The target was the response regulator ArlR from Spirochaetota, and the sequence used may represent a single domain of it. The binding site was a patch of helices and adjoining loops, where small nonpolar side chains lay among charged ones.

Target sequence: MNILVVEDEHSLARMIEVELLLQNMNVEVCYDGKSALASAIEKKFDLVILDWILPDIEGIEVCRILRSKGLQTPIIMITARQEVSFEVRGLTEGADDFIVKPFDIEQLVARIHAVMRRASAQKGALPKTVINSLVIDPATKAVYDNGQRVHITKKEFEILMLLLANRGKVVTKEEIYLSVWGKDVHIEEGAIAVHIKAIRDKLKGLKIENVRGFGYMIENSEQEIPQENS

Starting minibinder sequence: MSEELLARIKDAKRQLNIAREYVKARGGDDSEEQIEDIDSYLYYLDNAGDDEDDDEEFIYDVLQAAFAFIAYLKEELQ

In silico complex, binder last:
Amino acid sequence: MNILVVEDEHSLARMIEVELLLQNMNVEVCYDGKSALASAIEKKFDLVILDWILPDIEGIEVCRILRSKGLQTPIIMITARQEVSFEVRGLTEGADDFIVKPFDIEQLVARIHAVMRRASAQKGALPKTVINSLVIDPATKAVYDNGQRVHITKKEFEILMLLLANRGKVVTKEEIYLSVWGKDVHIEEGAIAVHIKAIRDKLKGLKIENVRGFGYMIENSEQEIPQENS
Amino acid sequence: MSEELLARIKDAKRQLNIAREYVKARGGDDSEEQIEDIDSYLYYLDNAGDDEDDDEEFIYDVLQAAFAFIAYLKEELQ
Repeated sequence: MNILVVEDEHSLARMIEVELLLQNMNVEVCYDGKSALASAIEKKFDLVILDWILPDIEGIEVCRILRSKGLQTPIIMITARQEVSFEVRGLTEGADDFIVKPFDIEQLVARIHAVMRRASAQKGALPKTVINSLVIDPATKAVYDNGQRVHITKKEFEILMLLLANRGKVVTKEEIYLSVWGKDVHIEEGAIAVHIKAIRDKLKGLKIENVRGFGYMIENSEQEIPQENS
Repeated sequence: MSEELLARIKDAKRQLNIAREYVKARGGDDSEEQIEDIDSYLYYLDNAGDDEDDDEEFIYDVLQAAFAFIAYLKEELQ
């Protein structure tokens, strides 16, 4: 995931950059609006983090210009407290989310994941995942088993997609919790188990391993048997 | 499964069903998702002990989450 961070305060920009690098994201930092525009037009980013206050032009103007050029890259705006009344304005001008300073870096990471989930759901060209008899369609949020639609809840689908995106790796309970429920919802870790059981029972061709004390994993399959005949 | 654990499962299911009826009657934008979550807890508790992961400690963790969720729903209703 390629992130553009546009923030003129070097200490804050560095803190965001370091955290996103720890999340295995590729990060480019711009310290003003003009360099941000040049970079976003020249390169392809998956998301832009954009401070409202920049030394040359306002972040909202950067957002406006990118949209006028047809760029649909997701944008999270960062603002000071006194600009809260314009969260609606930022969203109206084409921003996808808004966060108020001061913020915890975990709040920013949770908003990045939420915005990226919405953007992915809207594209309609997202690749389907095929595992044995299961077909998982991110665009429609649907799961089929041997061509039969399986009823899947919103949380079940979100957990499934997170585990599939990290196939072959343990996804910690905290990662699942933050990705599916977010930071602002206080839940007990036992809530994840409820949804995992439902996924296992509905999708019997899928093996979800419980790595006790750590989290859950869908094992990487090196053999996916092609459907030669039906 | 101990008698105490079975009694707690029955109590959690009873309270989840009460909460379900209240959320359904209240309505609102998030009521459908809350009902789905309630039903997921009820499904787990109906089938508790069926998986190799479902030792008593694991089921107690789920019960703790169920009661915390019930408490959360009750607070939203004040």

All structures and outcomes described here were computed, and none rests on a binding measurement.

The 78-residue binder presented its second and third helices and the loop between them. Its acidic residues paired with target Lys155, Lys197 and Arg200, while tyrosines lay against target Val194. Throughout, residues numbered 78 or below belong to the binder, and all higher numbers to the target.

## Variant 1

The edits were glutamate 4 to aspartate, aspartate 50 to serine and tyrosine 72 to glutamine. Only Asp50, in the loop, had touched the target, grazing Lys197. Introduced into this binder, the edits were a predicted improvement for binding, and the variant became the parent sequence, the basis for further edits.

Ser50 hydrogen-bonded to Lys197, Gln72 brushed His186, and Asp4 made no lasting contact. The unedited Gln64 gained a hydrogen bond to target Glu188. These polar contacts may have helped, but no edit could be credited alone.

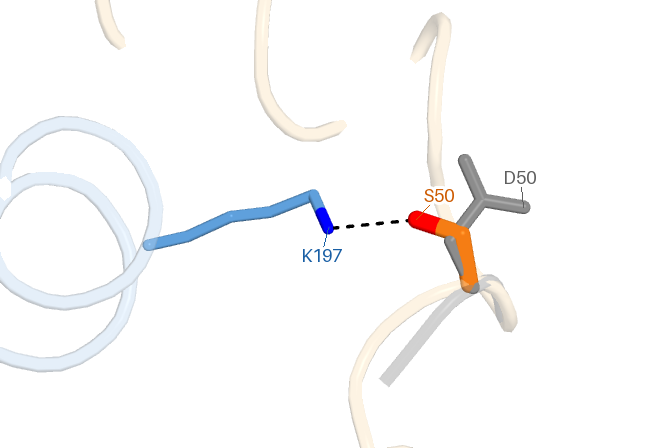
Aspartate 50 to serine beside target Lys197, with the old side chain gray, the new one orange and the target blue. Only one of the repeated predictions is pictured each time, with dashes for its possible hydrogen bonds; the discussion ignores those that don't recur across predictions.

## Variant 2

Tyrosine 44 to valine and phenylalanine 58 to aspartate replaced aromatic rings. Tyr44 had rested on target Val194 and Lys197, and Phe58 on Ala193. In this variant, the binder's modelled hold on the target was about unchanged, and the parent sequence was kept.

Asp58 made no steady contact, but in a shifted pose Val44 met Val194, Lys197 and Ala198. New hydrogen bonds, from Glu36 to the target's Lys154 backbone and from Ser40 to Glu156, may have offset losses at Lys197, Arg200 and Asp201.

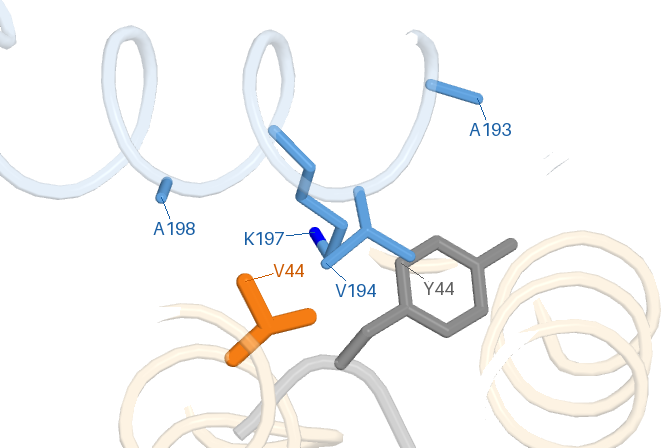
Tyrosine 44 to valine, with target Ala193, Val194, Lys197 and Ala198.

## Variant 3

Glutamate 36 to asparagine and aspartate 37 to glutamine neutralized neighbors on the second helix. Glu36 had lain against target Thr153, and Asp37 had formed a salt bridge with Lys155. With these edits in place, the binder was predicted to underperform the parent sequence by a wide margin.

Asn36 lost touch with the target, and Gln37 only grazed His195. An amide cannot supply the charge that attracts a lysine, which probably explained part of the loss.

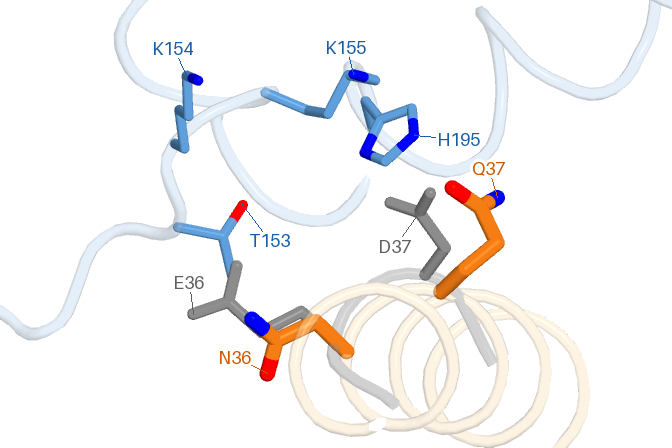
Aspartate 37 to glutamine and glutamate 36 to asparagine, with target Thr153, Lys154, Lys155 and His195.

## Variant 4

This variant combined glutamate 36 to aspartate, tyrosine 44 to phenylalanine and serine 50 to lysine. Glu36 had contacted target Thr153, Tyr44 had met Val194 and Lys197, and Ser50 had hydrogen-bonded to Lys197. Set against the parent sequence, the variant was computed to bind more weakly.

Asp36 and Phe44 kept the same partners, but Lys50 found none, and binder Asp53 lost its salt bridge to Arg200. A positive charge may have unsettled the loop beside this basic patch, though the other edits could also have contributed.

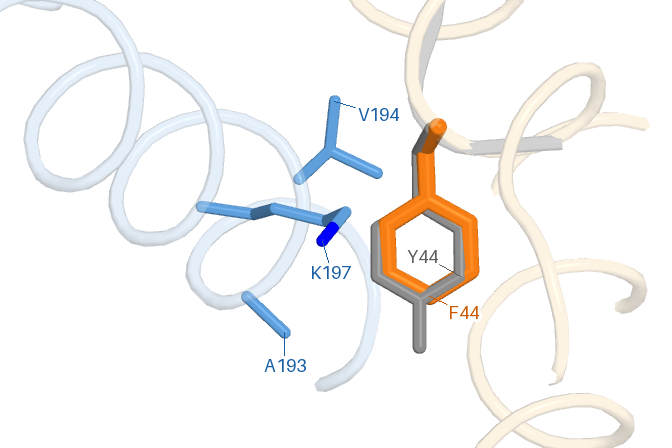
Tyrosine 44 to phenylalanine, with target Ala193, Val194 and Lys197.

## Variant 5

The edits were aspartate 37 to glutamine, serine 40 to asparagine and tyrosine 41 to leucine. Asp37 had paired with target Lys155, Ser40 had skimmed Glu156, Val194 and His195, and Tyr41 had leaned on Val194. Together, the edits were a large setback for predicted binding.

The binder could not be placed reliably, so its new contacts were unknown. As in variant 3, removing the charge opposite Lys155 was a plausible cause.

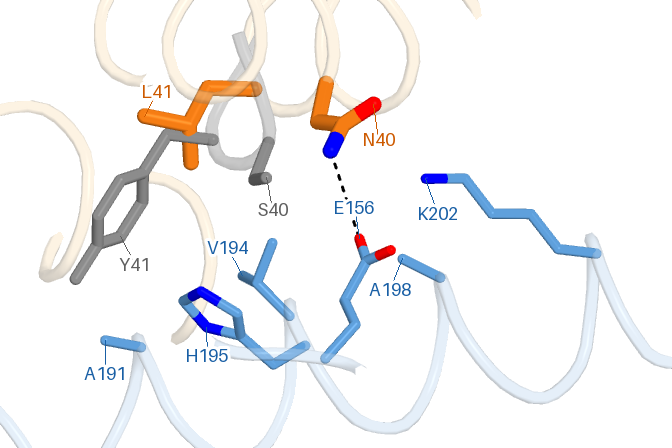
Serine 40 to asparagine and tyrosine 41 to leucine, with target residues including Glu156, Val194 and His195.

## Variant 6

Tyrosine 41 to valine accompanied asparagine 47 to glutamine. Tyr41 had rested on target Val194, and Asn47 had lightly touched Lys197. In this variant, the binder's predicted hold was weaker.

Val41 scarcely reached Val194, and Gln47 had no steady partner. The pose shifted, giving Tyr44 hydrogen bonds to the target backbone but separating Tyr43 from Asp201. Valine was probably too short to stand in for the ring.

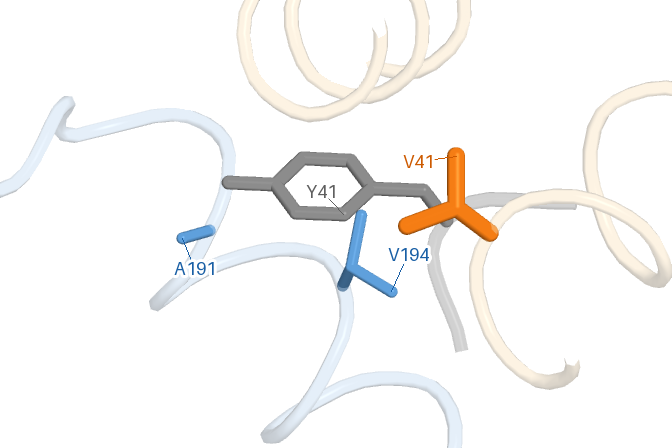
Tyrosine 41 to valine, with target Ala191 and Val194.

## Variant 7

The edits were aspartate 53 to glycine and valine 62 to serine. Asp53 had made a salt bridge with target Arg200 and hydrogen bonds with Asn210 and Arg212, while Val62 had grazed Gly190, Ala193 and Val194. With both in place, the modelled binder appeared to fall far short of the parent sequence.

Gly53 merely brushed Arg212, whereas Ser62 kept the light contacts of valine. Losing the loop's acidic anchor was a likely cost, as was setting a hydroxyl against a nonpolar surface.

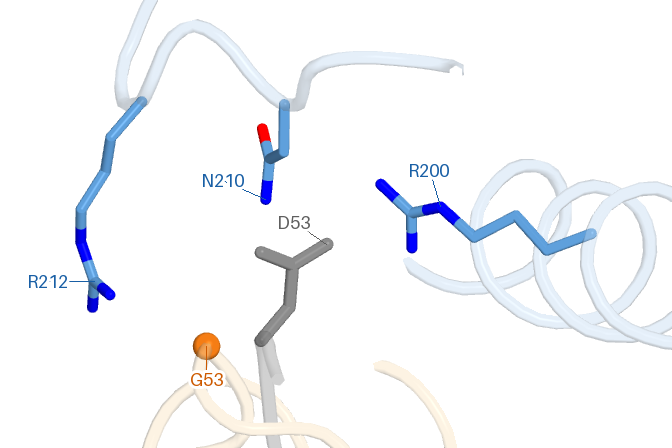
Aspartate 53 to glycine, with target Arg200, Asn210 and Arg212.

## Variant 8

Serine 50 to glutamate, glutamate 52 to proline and alanine 68 to glycine came together. Ser50 had hydrogen-bonded to target Lys197, Glu52 had lacked a partner, and Ala68 had just reached Glu188. Compared directly, the variant and the parent sequence were expected to bind about equally, and the edits were not kept.

Glu50 grazed Lys197, while Pro52 and Gly68 made no lasting contact. The Ser50 hydrogen bond seemed dispensable, perhaps because Tyr43 now lay against Lys197.

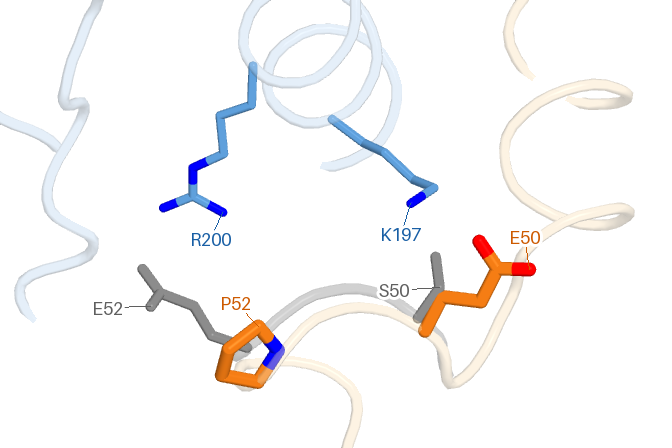
Serine 50 to glutamate and glutamate 52 to proline, with target Lys197 and Arg200.

## Variant 9

The third helix received aspartate 61 to alanine and glutamine 64 to glutamate. Asp61 had brushed target Gly190, and Gln64 had hydrogen-bonded to Glu188. Introduced into this binder, the pair was roughly neutral for predicted binding, and the parent sequence stood.

Ala61 still brushed Gly190, while Glu64 put a negative charge near Glu188. The contacts did not explain why that repulsion was tolerated.

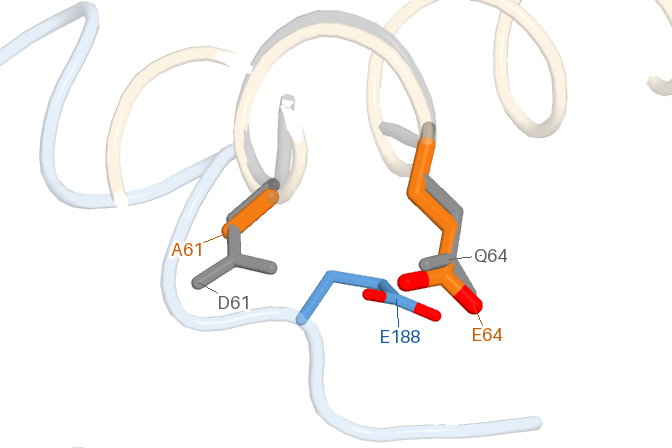
Glutamine 64 to glutamate and aspartate 61 to alanine, with target Glu188.

## Variant 10

The edits were glutamate 33 to methionine and aspartate 51 to serine. Glu33 had formed salt bridges with target Lys154 and Lys155, and Asp51 with Arg200. In this variant, the binder's computed grip was weaker.

Met33 only skimmed those lysines, and Ser51 grazed Lys197. The loss of charge pairing was the likely reason, although the share of each edit was unresolved.

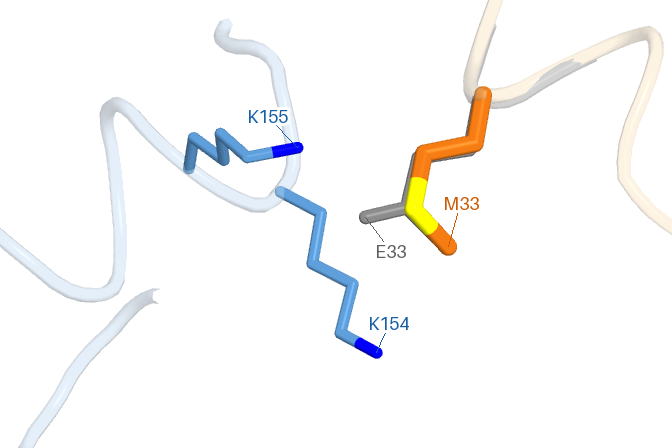
Glutamate 33 to methionine, with target Lys154 and Lys155.

## Variant 11

Tyrosine 43 to arginine was paired with alanine 65 to histidine. Tyr43 had hydrogen-bonded to target Asp201, and Ala65 had nestled against Glu188, Gly190 and Ala191. With these edits in place, the binder was predicted to trail far behind the parent sequence.

No dependable arrangement of the complex emerged. Histidine may have been too bulky where a methyl group had met the target's loop, but its effect could not be separated from that of Arg43.

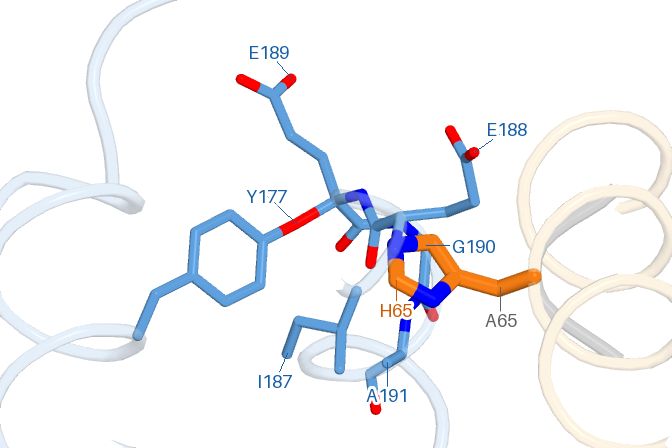
Alanine 65 to histidine, with the variant laid onto the parent sequence's pose near target Glu188, Gly190 and Ala191.

## Variant 12

The edits were tyrosine 22 to tryptophan and asparagine 47 to histidine. Tyr22, on the first helix, had made no steady contact, and Asn47 had grazed target Lys197. Measured against each other only in prediction, the variant and the parent sequence bound about the same, and the latter was retained.

Trp22 stayed out of the interface, while His47 lay more fully against Lys197. Extra contact with that flexible side chain apparently added little.

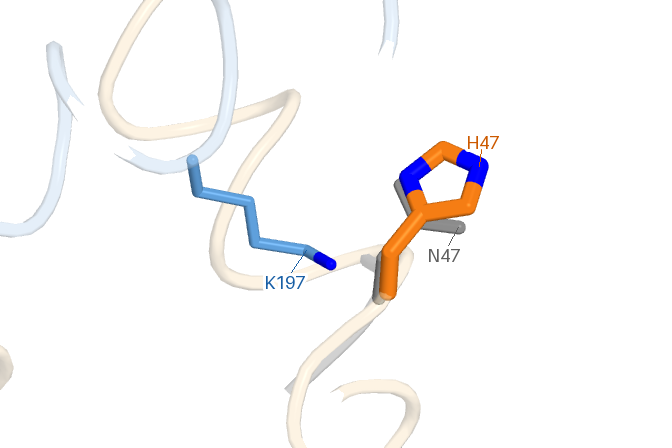
Asparagine 47 to histidine, with target Lys197.

## Variant 13

This variant carried tyrosine 43 to histidine, aspartate 51 to glutamate and alanine 68 to glycine. Tyr43 had rested on and hydrogen-bonded to target Asp201, Asp51 had paired with Arg200, and Ala68 had brushed Glu188. The combination was a setback for modelled binding.

His43 kept the hydrogen bond but not the packing. Glu51 paired with Lys197 and Arg200 yet approached the like-charged Asp201, and Gln64 lost its bond to Glu188. These costs may together have outweighed the added charge pairing.

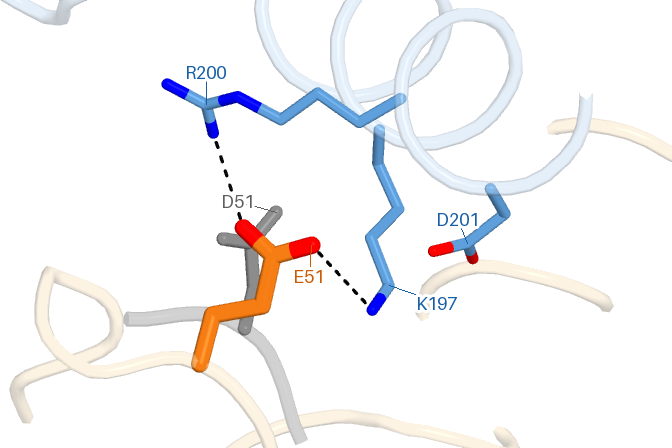
Aspartate 51 to glutamate, with target Lys197, Arg200 and Asp201.

## Variant 14

The edits were glutamate 21 to proline and serine 40 to threonine. Glu21, on the first helix, had lacked a target partner, and Ser40 had skimmed Glu156, Val194 and His195. In this variant, the binder's predicted hold was stronger, and it became the parent sequence.

Pro21 remained outside the interface, while Thr40 extended the light contacts to Thr153 and Ala198. The pose shifted, and Glu36 and Tyr44 hydrogen-bonded to the target backbone at Lys154 and Ala198, respectively, as Tyr43 and Ser50 gave up their hydrogen bonds. Threonine's extra methyl group may have reseated the helix, though proline could have acted indirectly.

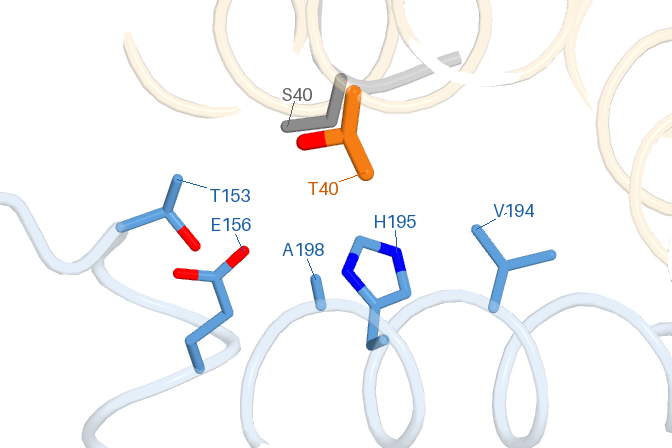
Serine 40 to threonine, with the old binder laid onto the new pose near target Thr153, Glu156, Val194, His195 and Ala198.

## Variant 15

Glycine 28 to alanine joined glutamate 33 to aspartate and tyrosine 44 to leucine. Gly28, in a loop, had made no steady contact, and Glu33 had paired with target Lys155. Tyr44 had covered Val194, Lys197 and Ala198, hydrogen-bonding to Asp201 and the Ala198 backbone. With these edits in place, the binder was expected to underperform the parent sequence severely.

Ala28 found no partner, and Asp33 switched to Lys154. Leu44 kept only Val194 and Lys197, while Phe58 and Asp61 lost packing. Tyrosine's reach and hydroxyl probably mattered in this pose, although valine had been tolerated in variant 2.

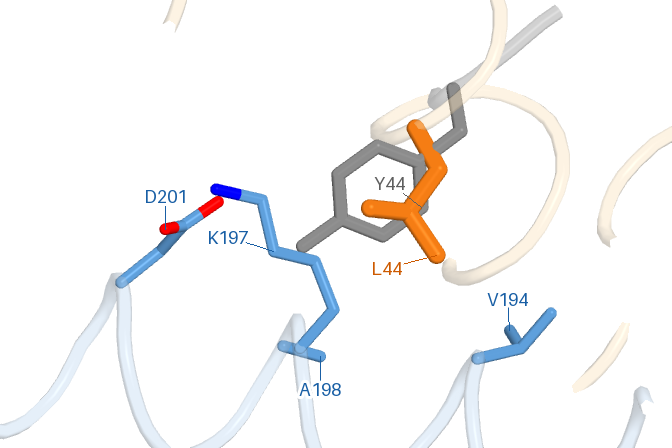
Tyrosine 44 to leucine, with target Val194, Lys197, Ala198 and Asp201.

## Variant 16

The edits were glycine 27 to tyrosine and aspartate 61 to valine. Gly27 had sat in a loop outside the interface, and Asp61 against target Gly190 and Ala193. Relative to the parent sequence, the variant was computed to bind less tightly.

Tyr27 gained no contact, and Val61 retained only Gly190. Branched valine may have suited the helix poorly, or the loop may have needed glycine's flexibility.

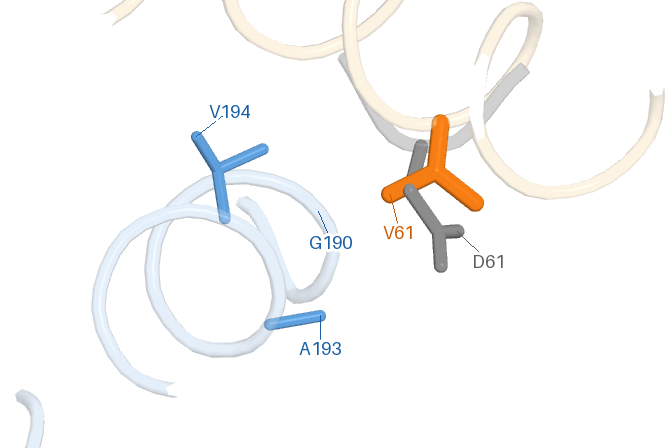
Aspartate 61 to valine, with target Gly190, Ala193 and Val194.

## Variant 17

Alanine 68 to glycine and leucine 77 to glutamine altered the third helix. Ala68 had pressed on target Glu188, and Leu77 had lacked a partner. Introduced into this binder, the edits improved predicted binding and were carried forward.

Gly68 lightly touched His186 and Glu188, and Gln77 made no steady contact. Tyr41 gained a hydrogen bond to Glu188, and the backbones of Ala65 and target Glu189 hydrogen-bonded, although Asp37 now neared the like-charged Glu188. Removing a methyl group may have let the target's loop settle closer. Gly68 had brought no evident gain in variants 8 and 13, so any benefit probably depended on the pose or the accompanying edits.

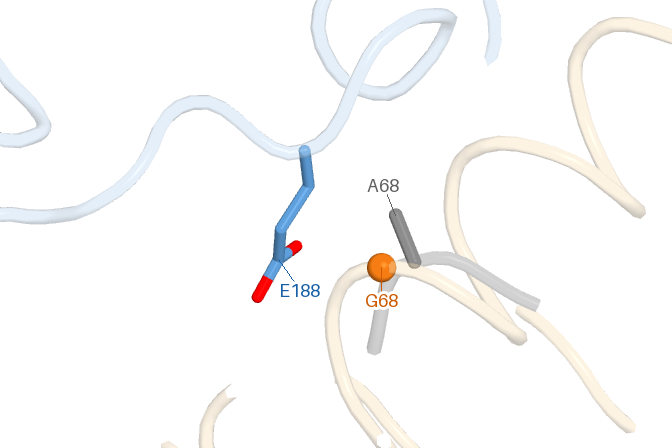
Alanine 68 to glycine, with target Glu188.

## Variant 18

The edits were glutamate 36 to phenylalanine and aspartate 61 to glutamate. Glu36 had lain on target Thr153 and hydrogen-bonded to the Lys154 backbone, while Asp61 had met Gly190 and Ala193. In this variant, the binder's modelled hold was far weaker.

Phe36 rested on His151 and Thr153 without the hydrogen bond, and Glu61 kept the same partners. Losing the carboxylate beside the target's lysines seemed the likelier cause, though neither edit was tested alone.

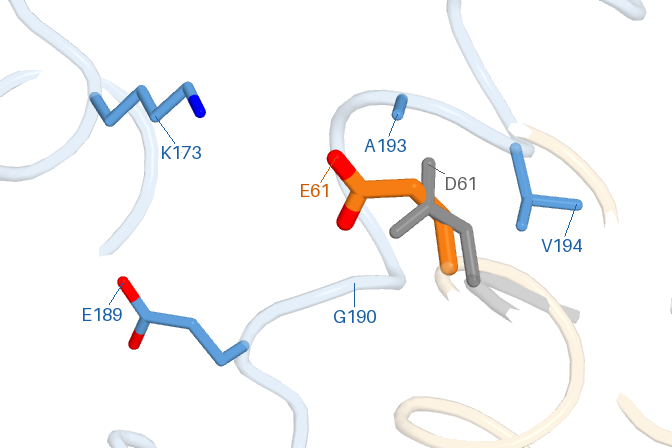
Aspartate 61 to glutamate, with target residues including Glu189, Gly190 and Ala193.

## What the predictions favored

The best design was variant 17, predicted to bind far better than the starting binder. It accumulated Asp4, Ser50 and Gln72, then Pro21 and Thr40, and finally Gly68 and Gln77.

Final sequence: MSEDLLARIKDAKRQLNIARPYVKARGGDDSEEQIEDIDTYLYYLDNAGSDEDDDEEFIYDVLQAAFGFIAQLKEEQQ

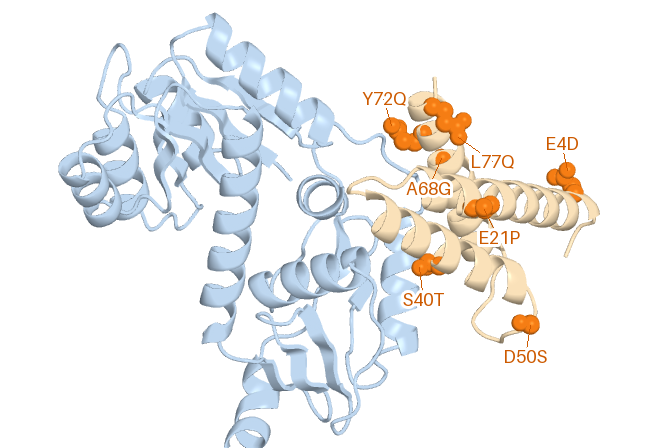
The whole final complex, with the target pale blue, the binder pale orange and side chains that differ from the start as orange spheres.

Because edits always came in groups, the preferences of single positions remained inferences. The predictions favored acidic binder residues opposite the target's basic patches: Glu33, Glu36 and Asp37 beside Thr153, Lys154 and Lys155, and Asp53, which finally paired with Lys197. Between these patches, they favored Tyr41, Tyr44, Phe58 and Val62 around target Val194, with the tyrosines also supplying hydrogen bonds and a compact threonine at position 40.

On the third helix, they favored small residues, Ala65 and Gly68, against the target loop around Glu188, and a short side chain at position 61. Binder positions 47, 50 and 64 appeared more tolerant. The changes to avoid were neutralizing the acidic anchors, shrinking the central tyrosines in the final pose, and adding bulk where the third helix approached target Gly190.